Replacements in a minibinder against a DUF695 protein

The binder covered a surface of the DUF695 domain-containing protein from Lysobacter psychrotolerans formed by several strands and a neighbouring helix. This surface mixed nonpolar side chains with histidines and many acidic residues. All structures and effects on binding came from computational prediction, and none was measured.

Target sequence: MVDATMASNLNWTSASHEGDDGISTVRLRQLDASFNFRALPERLNLLWNGADTDAGRDAMARFEQRVLARLANDEDTALVLVFVEPDHGEFVFHSRSTTAFLAMLESLEQESAPYPIEIDHESDPDGQFYRDYAAELRG

Starting binder sequence: DDDDDDDDDDDELREAERLFKEALKAAEEKFEDEIEEFRRTNNDPEELESFVRFARIRFMYRVYRIYRRYRRFRTNPPDEDGFGLFLQELLAQ

This is the structural model for those sequences.
Amino acid sequence: MVDATMASNLNWTSASHEGDDGISTVRLRQLDASFNFRALPERLNLLWNGADTDAGRDAMARFEQRVLARLANDEDTALVLVFVEPDHGEFVFHSRSTTAFLAMLESLEQESAPYPIEIDHESDPDGQFYRDYAAELRG
Amino acid sequence: DDDDDDDDDDDELREAERLFKEALKAAEEKFEDEIEEFRRTNNDPEELESFVRFARIRFMYRVYRIYRRYRRFRTNPPDEDGFGLFLQELLAQ
């Protein structure tokens, strides 16, 4: 694969477990100390439905690559966590605003079928969702 | 008589809340059972610490998923046909 999968030289920490239903993975973006969640206070959890087939997983991978490329130099939106479960994926973003996030999402190249996504939004100005997983992943 | 018909939405909310609490309890019990089983079969403290960390991550994510589904129910309740599906999905976590 390509070393450019590191979105603009971002480092990721991951953990995986094989359970009865398949492999579950969490990937945490390593954020440096200067990262400011209060500048990006809106958390958007994007659920990708349909990762239980090869075609669905391939489409999700293409979606992720488009997102990483689009966000490479973006100061309004950051991808901070990715969950990959046997039947779905979940991408966790922090953004300056829901408007900025939706503009980013609308700028992505469209495919012949709509992306199978659902989006949940919450204000999370301290980055608590991310910090809880970071605490467990780093020990 | 007619008062009971006007409370159907309250009954569905009460059932959803009960099942939400039941799903949370089931997730907690599964987390505890996984750790107890690992302890029975493994005496290495470093392996236990690593296993507990992963088990906690899975528990946190499962709880978040349960909460998200319940919260979506509260803000955008399904119609009668969708309510049964919502309950099945909530319990399947």

The 93-residue binder met the target mainly through its second helix. Each mutant was made from the baseline, the best design so far, and compared with it.

The first replacement was arginine 53 to glutamate. The arginine had rested against Glu136 and Leu137 of the target helix. The predicted effect was negative. Glutamate only grazed the target's Glu136 and Gly139, and placing a negative charge beside Glu136 was probably unfavourable. The starting design remained the baseline.

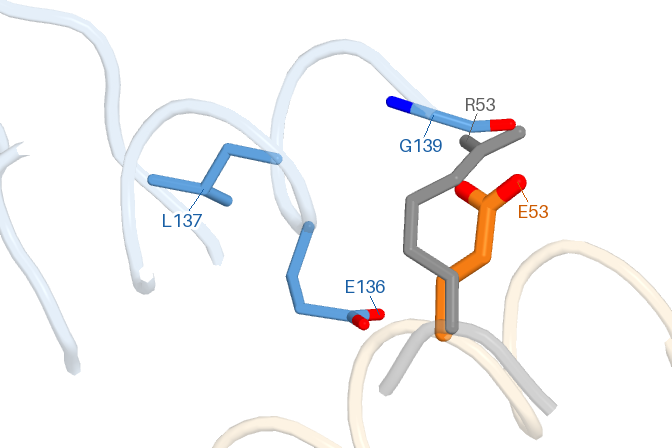
Arginine 53 to glutamate near Glu136, Leu137 and Gly139, with the old side chain gray, the new one orange and target residues blue. These views use one predicted model apiece and draw its polar contacts as dashes; only those that persist from model to model count as bonds in the text.

Phenylalanine 54, which lay over the target's Ala15, Ser16 and His17, was changed to isoleucine. This was predicted to strengthen binding. Isoleucine kept His17 and reached Ala4, Thr5 and Met6 near the target's amino terminus, while binder Arg58 gained a salt bridge to target Glu85. The branched side chain may have suited that nonpolar patch. This mutant became the baseline.

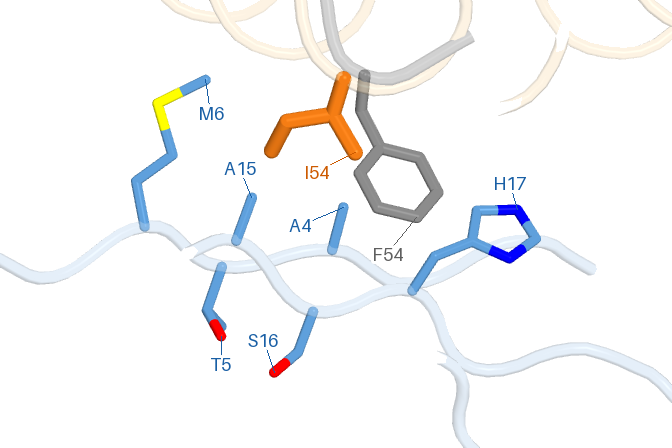
Phenylalanine 54 to isoleucine, with target Ala4, Thr5, Met6, Ala15, Ser16 and His17.

One mutant combined arginine 53 to isoleucine, arginine 58 to asparagine and tyrosine 64 to serine. On the target, Arg53 had hydrogen-bonded to the Glu136 backbone, Arg58 to Ser24 and Glu85, and Tyr64 to Asn45 and Glu90. Predicted binding weakened sharply. The binder moved, bringing the new residues against target Thr98, Thr99, Leu102, Pro114, Glu118 and Ile119. Losing several polar anchors together probably unseated it.

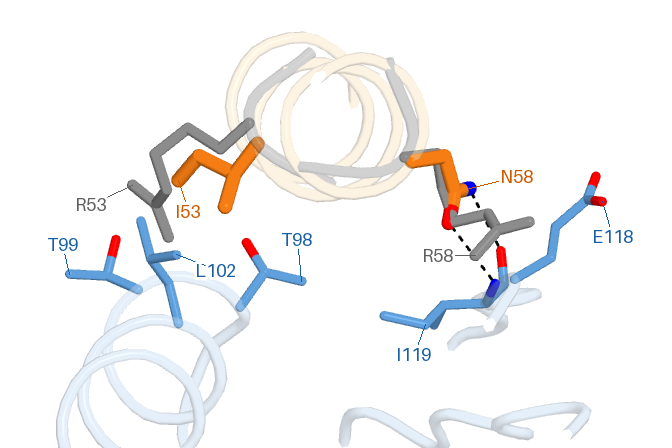
Arginine 53 to isoleucine and arginine 58 to asparagine, superimposed near target Thr98, Thr99, Leu102, Glu118 and Ile119.

Isoleucine 57 to alanine came with arginine 58 to phenylalanine and methionine 60 to phenylalanine. Ile57 had touched the target's Tyr133, Glu136 and Leu137, Arg58 its His17, Ser24 and Glu85, and Met60 its Asp132 and Tyr133. The predicted effect was neutral. Alanine kept the same neighbours, Phe58 spread across target residues 15 to 17 and 24 to 26, and Phe60 met Tyr133 and Glu136. Gains and losses may have cancelled, and the baseline stayed.

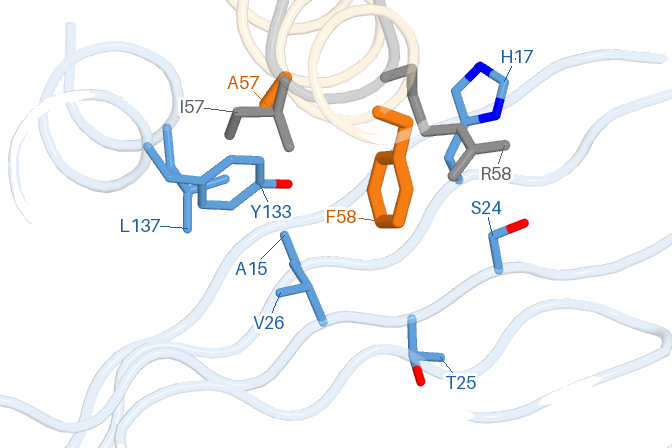
Arginine 58 to phenylalanine and isoleucine 57 to alanine, with target His17, Ser24, Val26, Tyr133 and Leu137.

Arginine 56 to valine, tyrosine 64 to phenylalanine and arginine 71 to leucine were tried together. Arg56 had paired with target Glu136, Tyr64 had bonded to Asn45 and Glu90, and Arg71 had paired with Asp120 and Glu122. Predicted binding hardly changed, although the binder shifted. Valine still touched Glu136, phenylalanine lay against target Phe129, and leucine made no lasting contact. The lost polar bonds appeared dispensable.

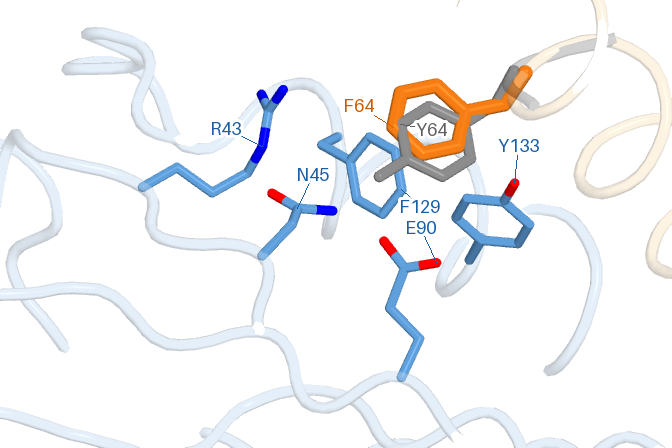
Tyrosine 64 to phenylalanine, with target Asn45, Glu90, Phe129 and Tyr133.

Glutamate 34 to serine accompanied arginine 71 to glutamate and arginine 72 to asparagine. Glu34 had touched target Val2, while the arginines had formed salt bridges with target Glu118, Asp120 and Glu122. The predicted effect was negligible. None of the new residues held a contact. Salt bridges at an interface's edge compete with water, which may explain their small contribution.

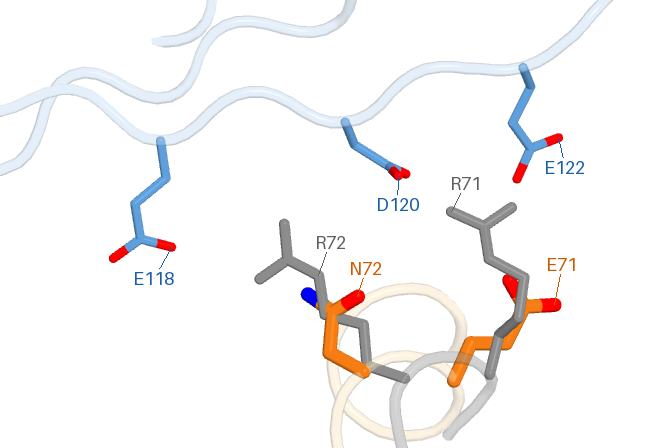
Arginine 71 to glutamate and arginine 72 to asparagine, with target Glu118, Asp120 and Glu122.

Another mutant carried glutamate 37 to phenylalanine, tyrosine 61 to isoleucine and arginine 65 to serine. Glu37 had bonded to the target's Met1 backbone, and Arg65 had leaned on its His88. Tyr61 had lain against target Phe83, Glu85 and Glu90, with hydrogen bonds to His88, Glu90 and Tyr133. The predicted effect was strongly negative. Isoleucine retained only Phe83, and the other two lost contact. The tyrosine's network seemed the likeliest cause, though it was not tested alone.

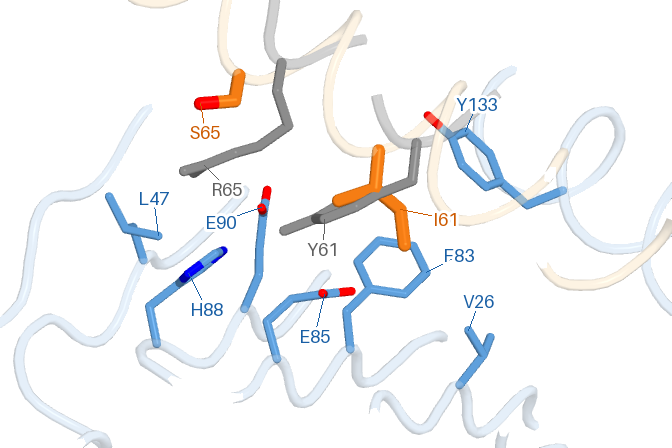
Tyrosine 61 to isoleucine and arginine 65 to serine, with target Phe83, Glu85, His88, Glu90 and Tyr133.

Isoleucine 57 to glutamate altered the residue nestled against target Tyr133, Glu136 and Leu137. It was predicted to weaken binding greatly, and the binder could not be placed reliably. Since alanine had been tolerated in an earlier combination, the likely problem was a charge forced into a largely nonpolar site beside Glu136.

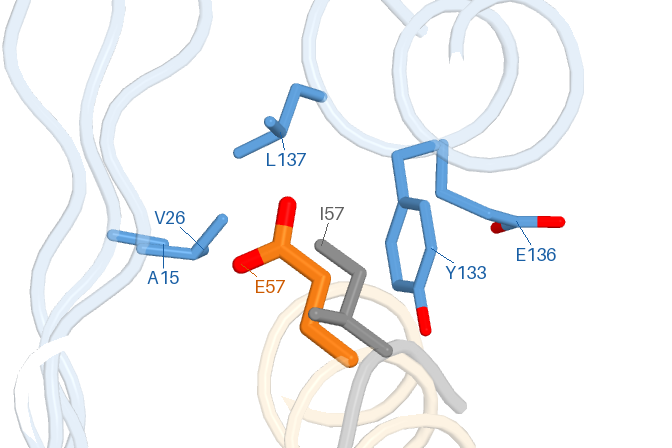
Isoleucine 57 to glutamate, overlaid on the baseline complex with target Val26, Tyr133, Glu136 and Leu137.

Arginine 53 to phenylalanine replaced a side chain that touched target Met6 and Gly139 and bonded to the Glu136 backbone. A large negative effect was predicted. The ring found no stable partner. Arginine can donate hydrogen bonds to exposed carbonyls at a helix end, something glutamate, isoleucine and phenylalanine side chains all fail to do, and this may explain the pattern.

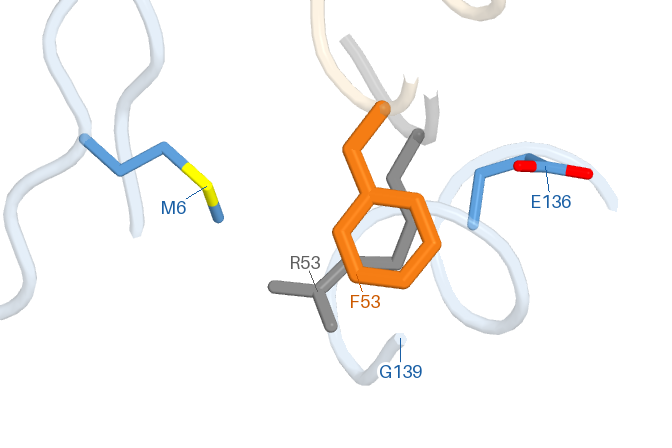
Arginine 53 to phenylalanine, with target Met6, Glu136 and Gly139.

Isoleucine 54, in contact with target Ala4, Thr5, Met6 and His17, was shortened to valine. Predicted binding stayed level. Valine exchanged Thr5 for Ala15 and kept the rest, so it apparently covered the patch about as well.

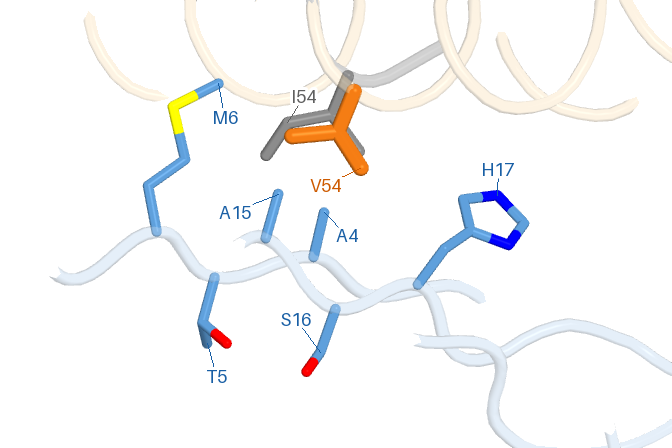
Isoleucine 54 to valine, with target Ala4, Thr5, Met6, Ala15 and His17.

Tyrosine 64 to histidine changed the ring that bonded to target Asn45 and Glu90 and rested on Phe129. The predicted effect was neutral. Histidine lost Asn45 but preserved the Glu90 bond and the Phe129 contact, suggesting that a smaller ring sufficed.

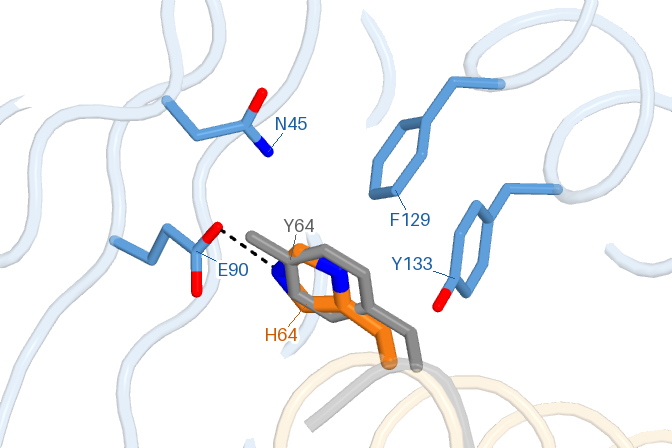
Tyrosine 64 to histidine, with target Asn45, Glu90 and Phe129.

Methionine 60 to arginine was tried where the binder lay along target Asp132 and Tyr133. No appreciable change in binding was predicted. Arginine kept both contacts and added a salt bridge to Asp132, while binder Tyr61 lost its backbone hydrogen bond with target Tyr133. The two changes may have offset each other.

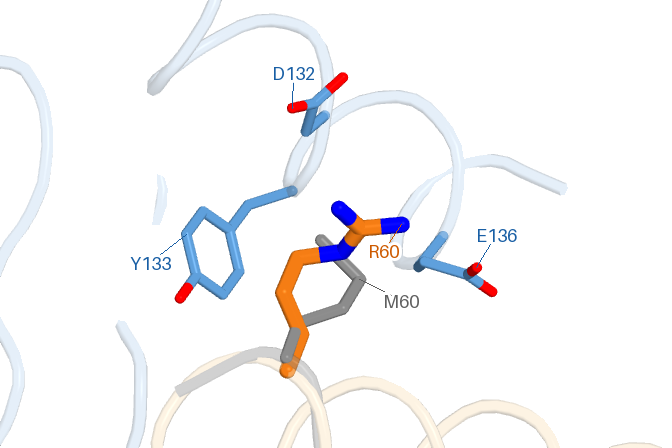
Methionine 60 to arginine, with target Asp132, Tyr133 and Glu136.

Tyrosine 64 to tryptophan enlarged the ring beside target Asn45, Glu90 and Phe129. Predicted binding was much the same. Tryptophan reached all three and still donated a hydrogen bond to Glu90. The site seemed to accommodate rings of different sizes.

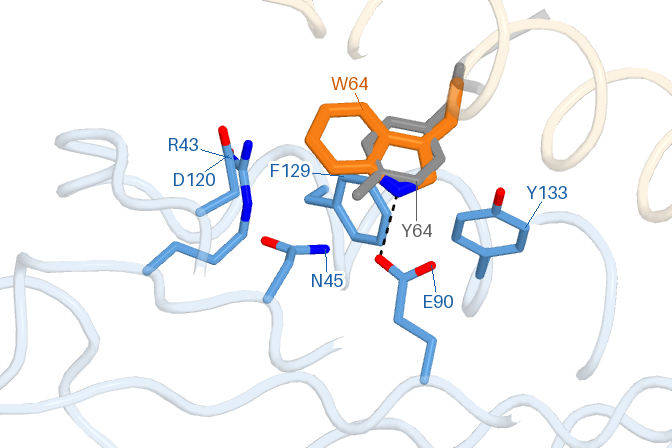
Tyrosine 64 to tryptophan, with target Asn45, Glu90, Phe129 and Tyr133.

In the binder's first helix, glutamate 34 to tyrosine changed a residue touching target Val2. The predicted effect was negligible. Tyrosine lay against target His17 and hydrogen-bonded to it. As serine had also been tolerated, this position was probably peripheral.

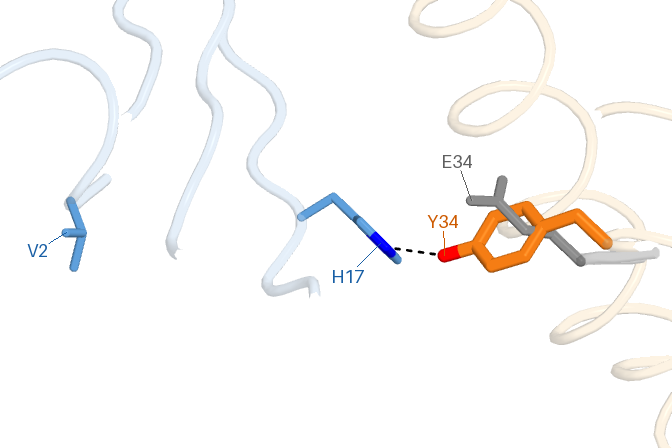
Glutamate 34 to tyrosine, with target Val2 and His17.

Glutamate 34 to phenylalanine was combined with tyrosine 61 to valine and arginine 65 to lysine. On the target, Glu34 had touched Val2, Arg65 had touched His88, and Tyr61 had made its network around His88 and Glu90. The mutant was predicted to bind far more weakly, and no dependable placement emerged. Valine could supply neither ring nor hydroxyl, which again implicated Tyr61, but Arg65 had changed both times too.

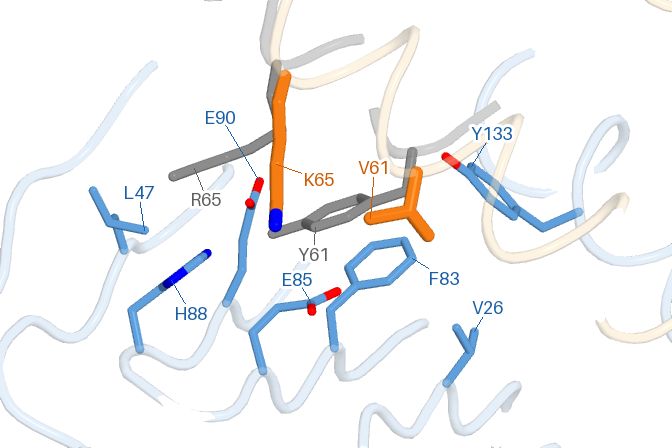
Tyrosine 61 to valine and arginine 65 to lysine, with target Phe83, Glu85, His88, Glu90 and Tyr133.

Isoleucine 54 to tryptophan introduced bulk beside target Ala4, Thr5, Met6 and His17. It left predicted binding essentially unchanged. The ring turned toward target Ala15, Ser16, His17 and Ser24, and binder Arg58 lost its hydrogen bond to Ser24. Size alone therefore did not account for phenylalanine's poorer showing, and the contacts left the difference unexplained.

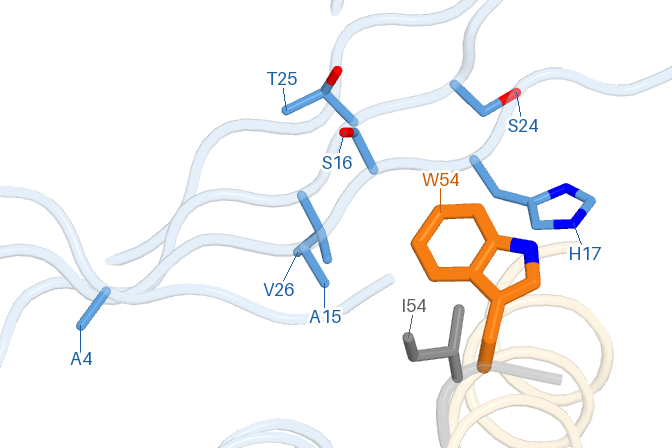
Isoleucine 54 to tryptophan, with target Ala15, Ser16, His17 and Ser24.

Arginine 72 to glutamate reversed the charge of a residue paired with target Glu118. The predicted effect was neutral, even though the two acids now sat close together. Surrounding water probably screened the repulsion.

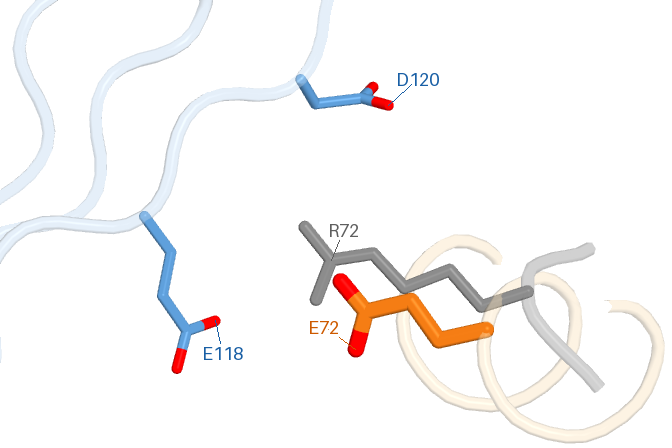
Arginine 72 to glutamate, with target Glu118 and Asp120.

Lysine 30 to glutamate, arginine 58 to phenylalanine and glutamate 89 to leucine formed another mutant. Only Arg58 had been in regular contact with the target, at His17, Ser24 and Glu85. The predicted effect was positive. Phenylalanine covered target Ser16, His17, Ser24, Thr25 and Val26, binder Glu34 bonded to His17, and positions 30 and 89 remained clear of the target. A flat ring plausibly suited this strand surface, but it was never isolated and its earlier combination had been neutral. All three replacements entered the baseline.

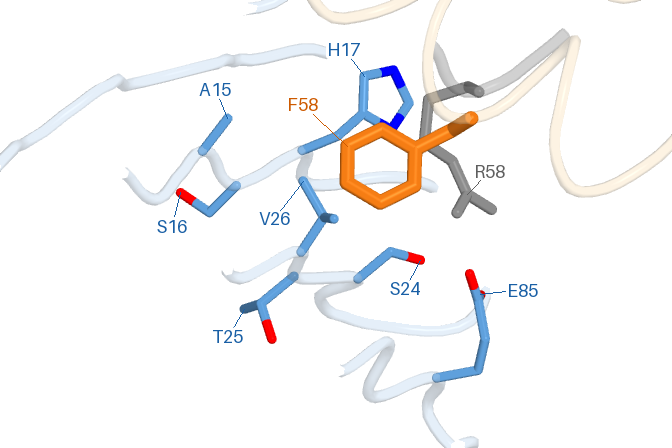
Arginine 58 to phenylalanine, with target Ser16, His17, Ser24, Thr25, Val26 and Glu85.

Isoleucine 57 to valine trimmed the side chain against target Tyr133, Glu136 and Leu137. Predicted binding held steady. Valine retained all three contacts, consistent with a site that cared more about nonpolar character than exact size. The baseline was kept.

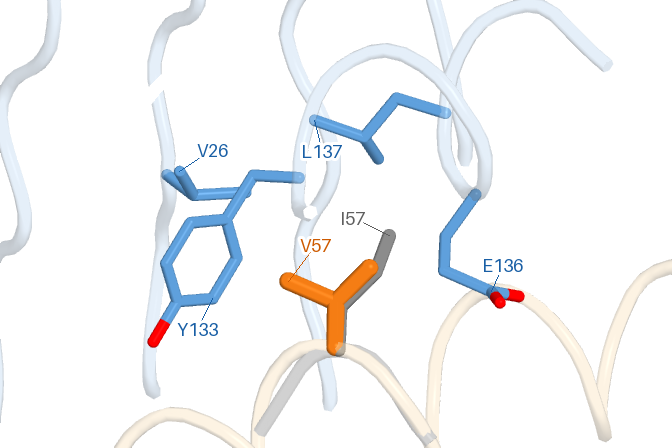
Isoleucine 57 to valine, with target Val26, Tyr133, Glu136 and Leu137.

The best design overall carried lysine 30 to glutamate, phenylalanine 54 to isoleucine, arginine 58 to phenylalanine and glutamate 89 to leucine. It was predicted to bind more strongly than the starting design, through a confidently modelled interface.

Final binder sequence: DDDDDDDDDDDELREAERLFKEALKAAEEEFEDEIEEFRRTNNDPEELESFVRIARIFFMYRVYRIYRRYRRFRTNPPDEDGFGLFLQLLLAQ

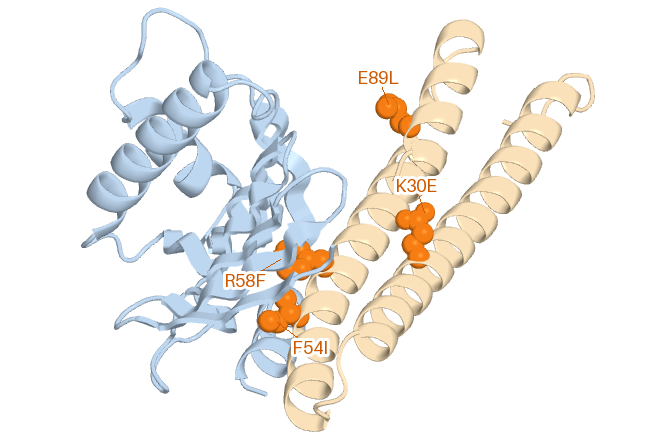
The final complex, with the target pale blue, the binder pale orange and side chains that differ from the start as orange spheres.

The predictions favored an interface carried by the middle of the binder's second helix. They called for arginine at position 53 beside the end of the target helix, and a small or branched nonpolar residue at 57 against target Tyr133 and Leu137. They supported keeping Tyr61 bonded to target His88 and Glu90, along with Arg65, whose role was never separated from it. Isoleucine at 54 suited the target's Ala4 and Met6, with valine and tryptophan comparable. Phenylalanine at 58 over the strands was favored with less certainty.

Binder position 64 accepted several aromatic rings against target Phe129, while positions 34, 56, 60, 71 and 72 were permissive, and their salt bridges seemed to add little. The predictions argued against glutamate at 53 or 57, phenylalanine at 53, and exchanging Tyr61 for a branched aliphatic residue while also changing Arg65.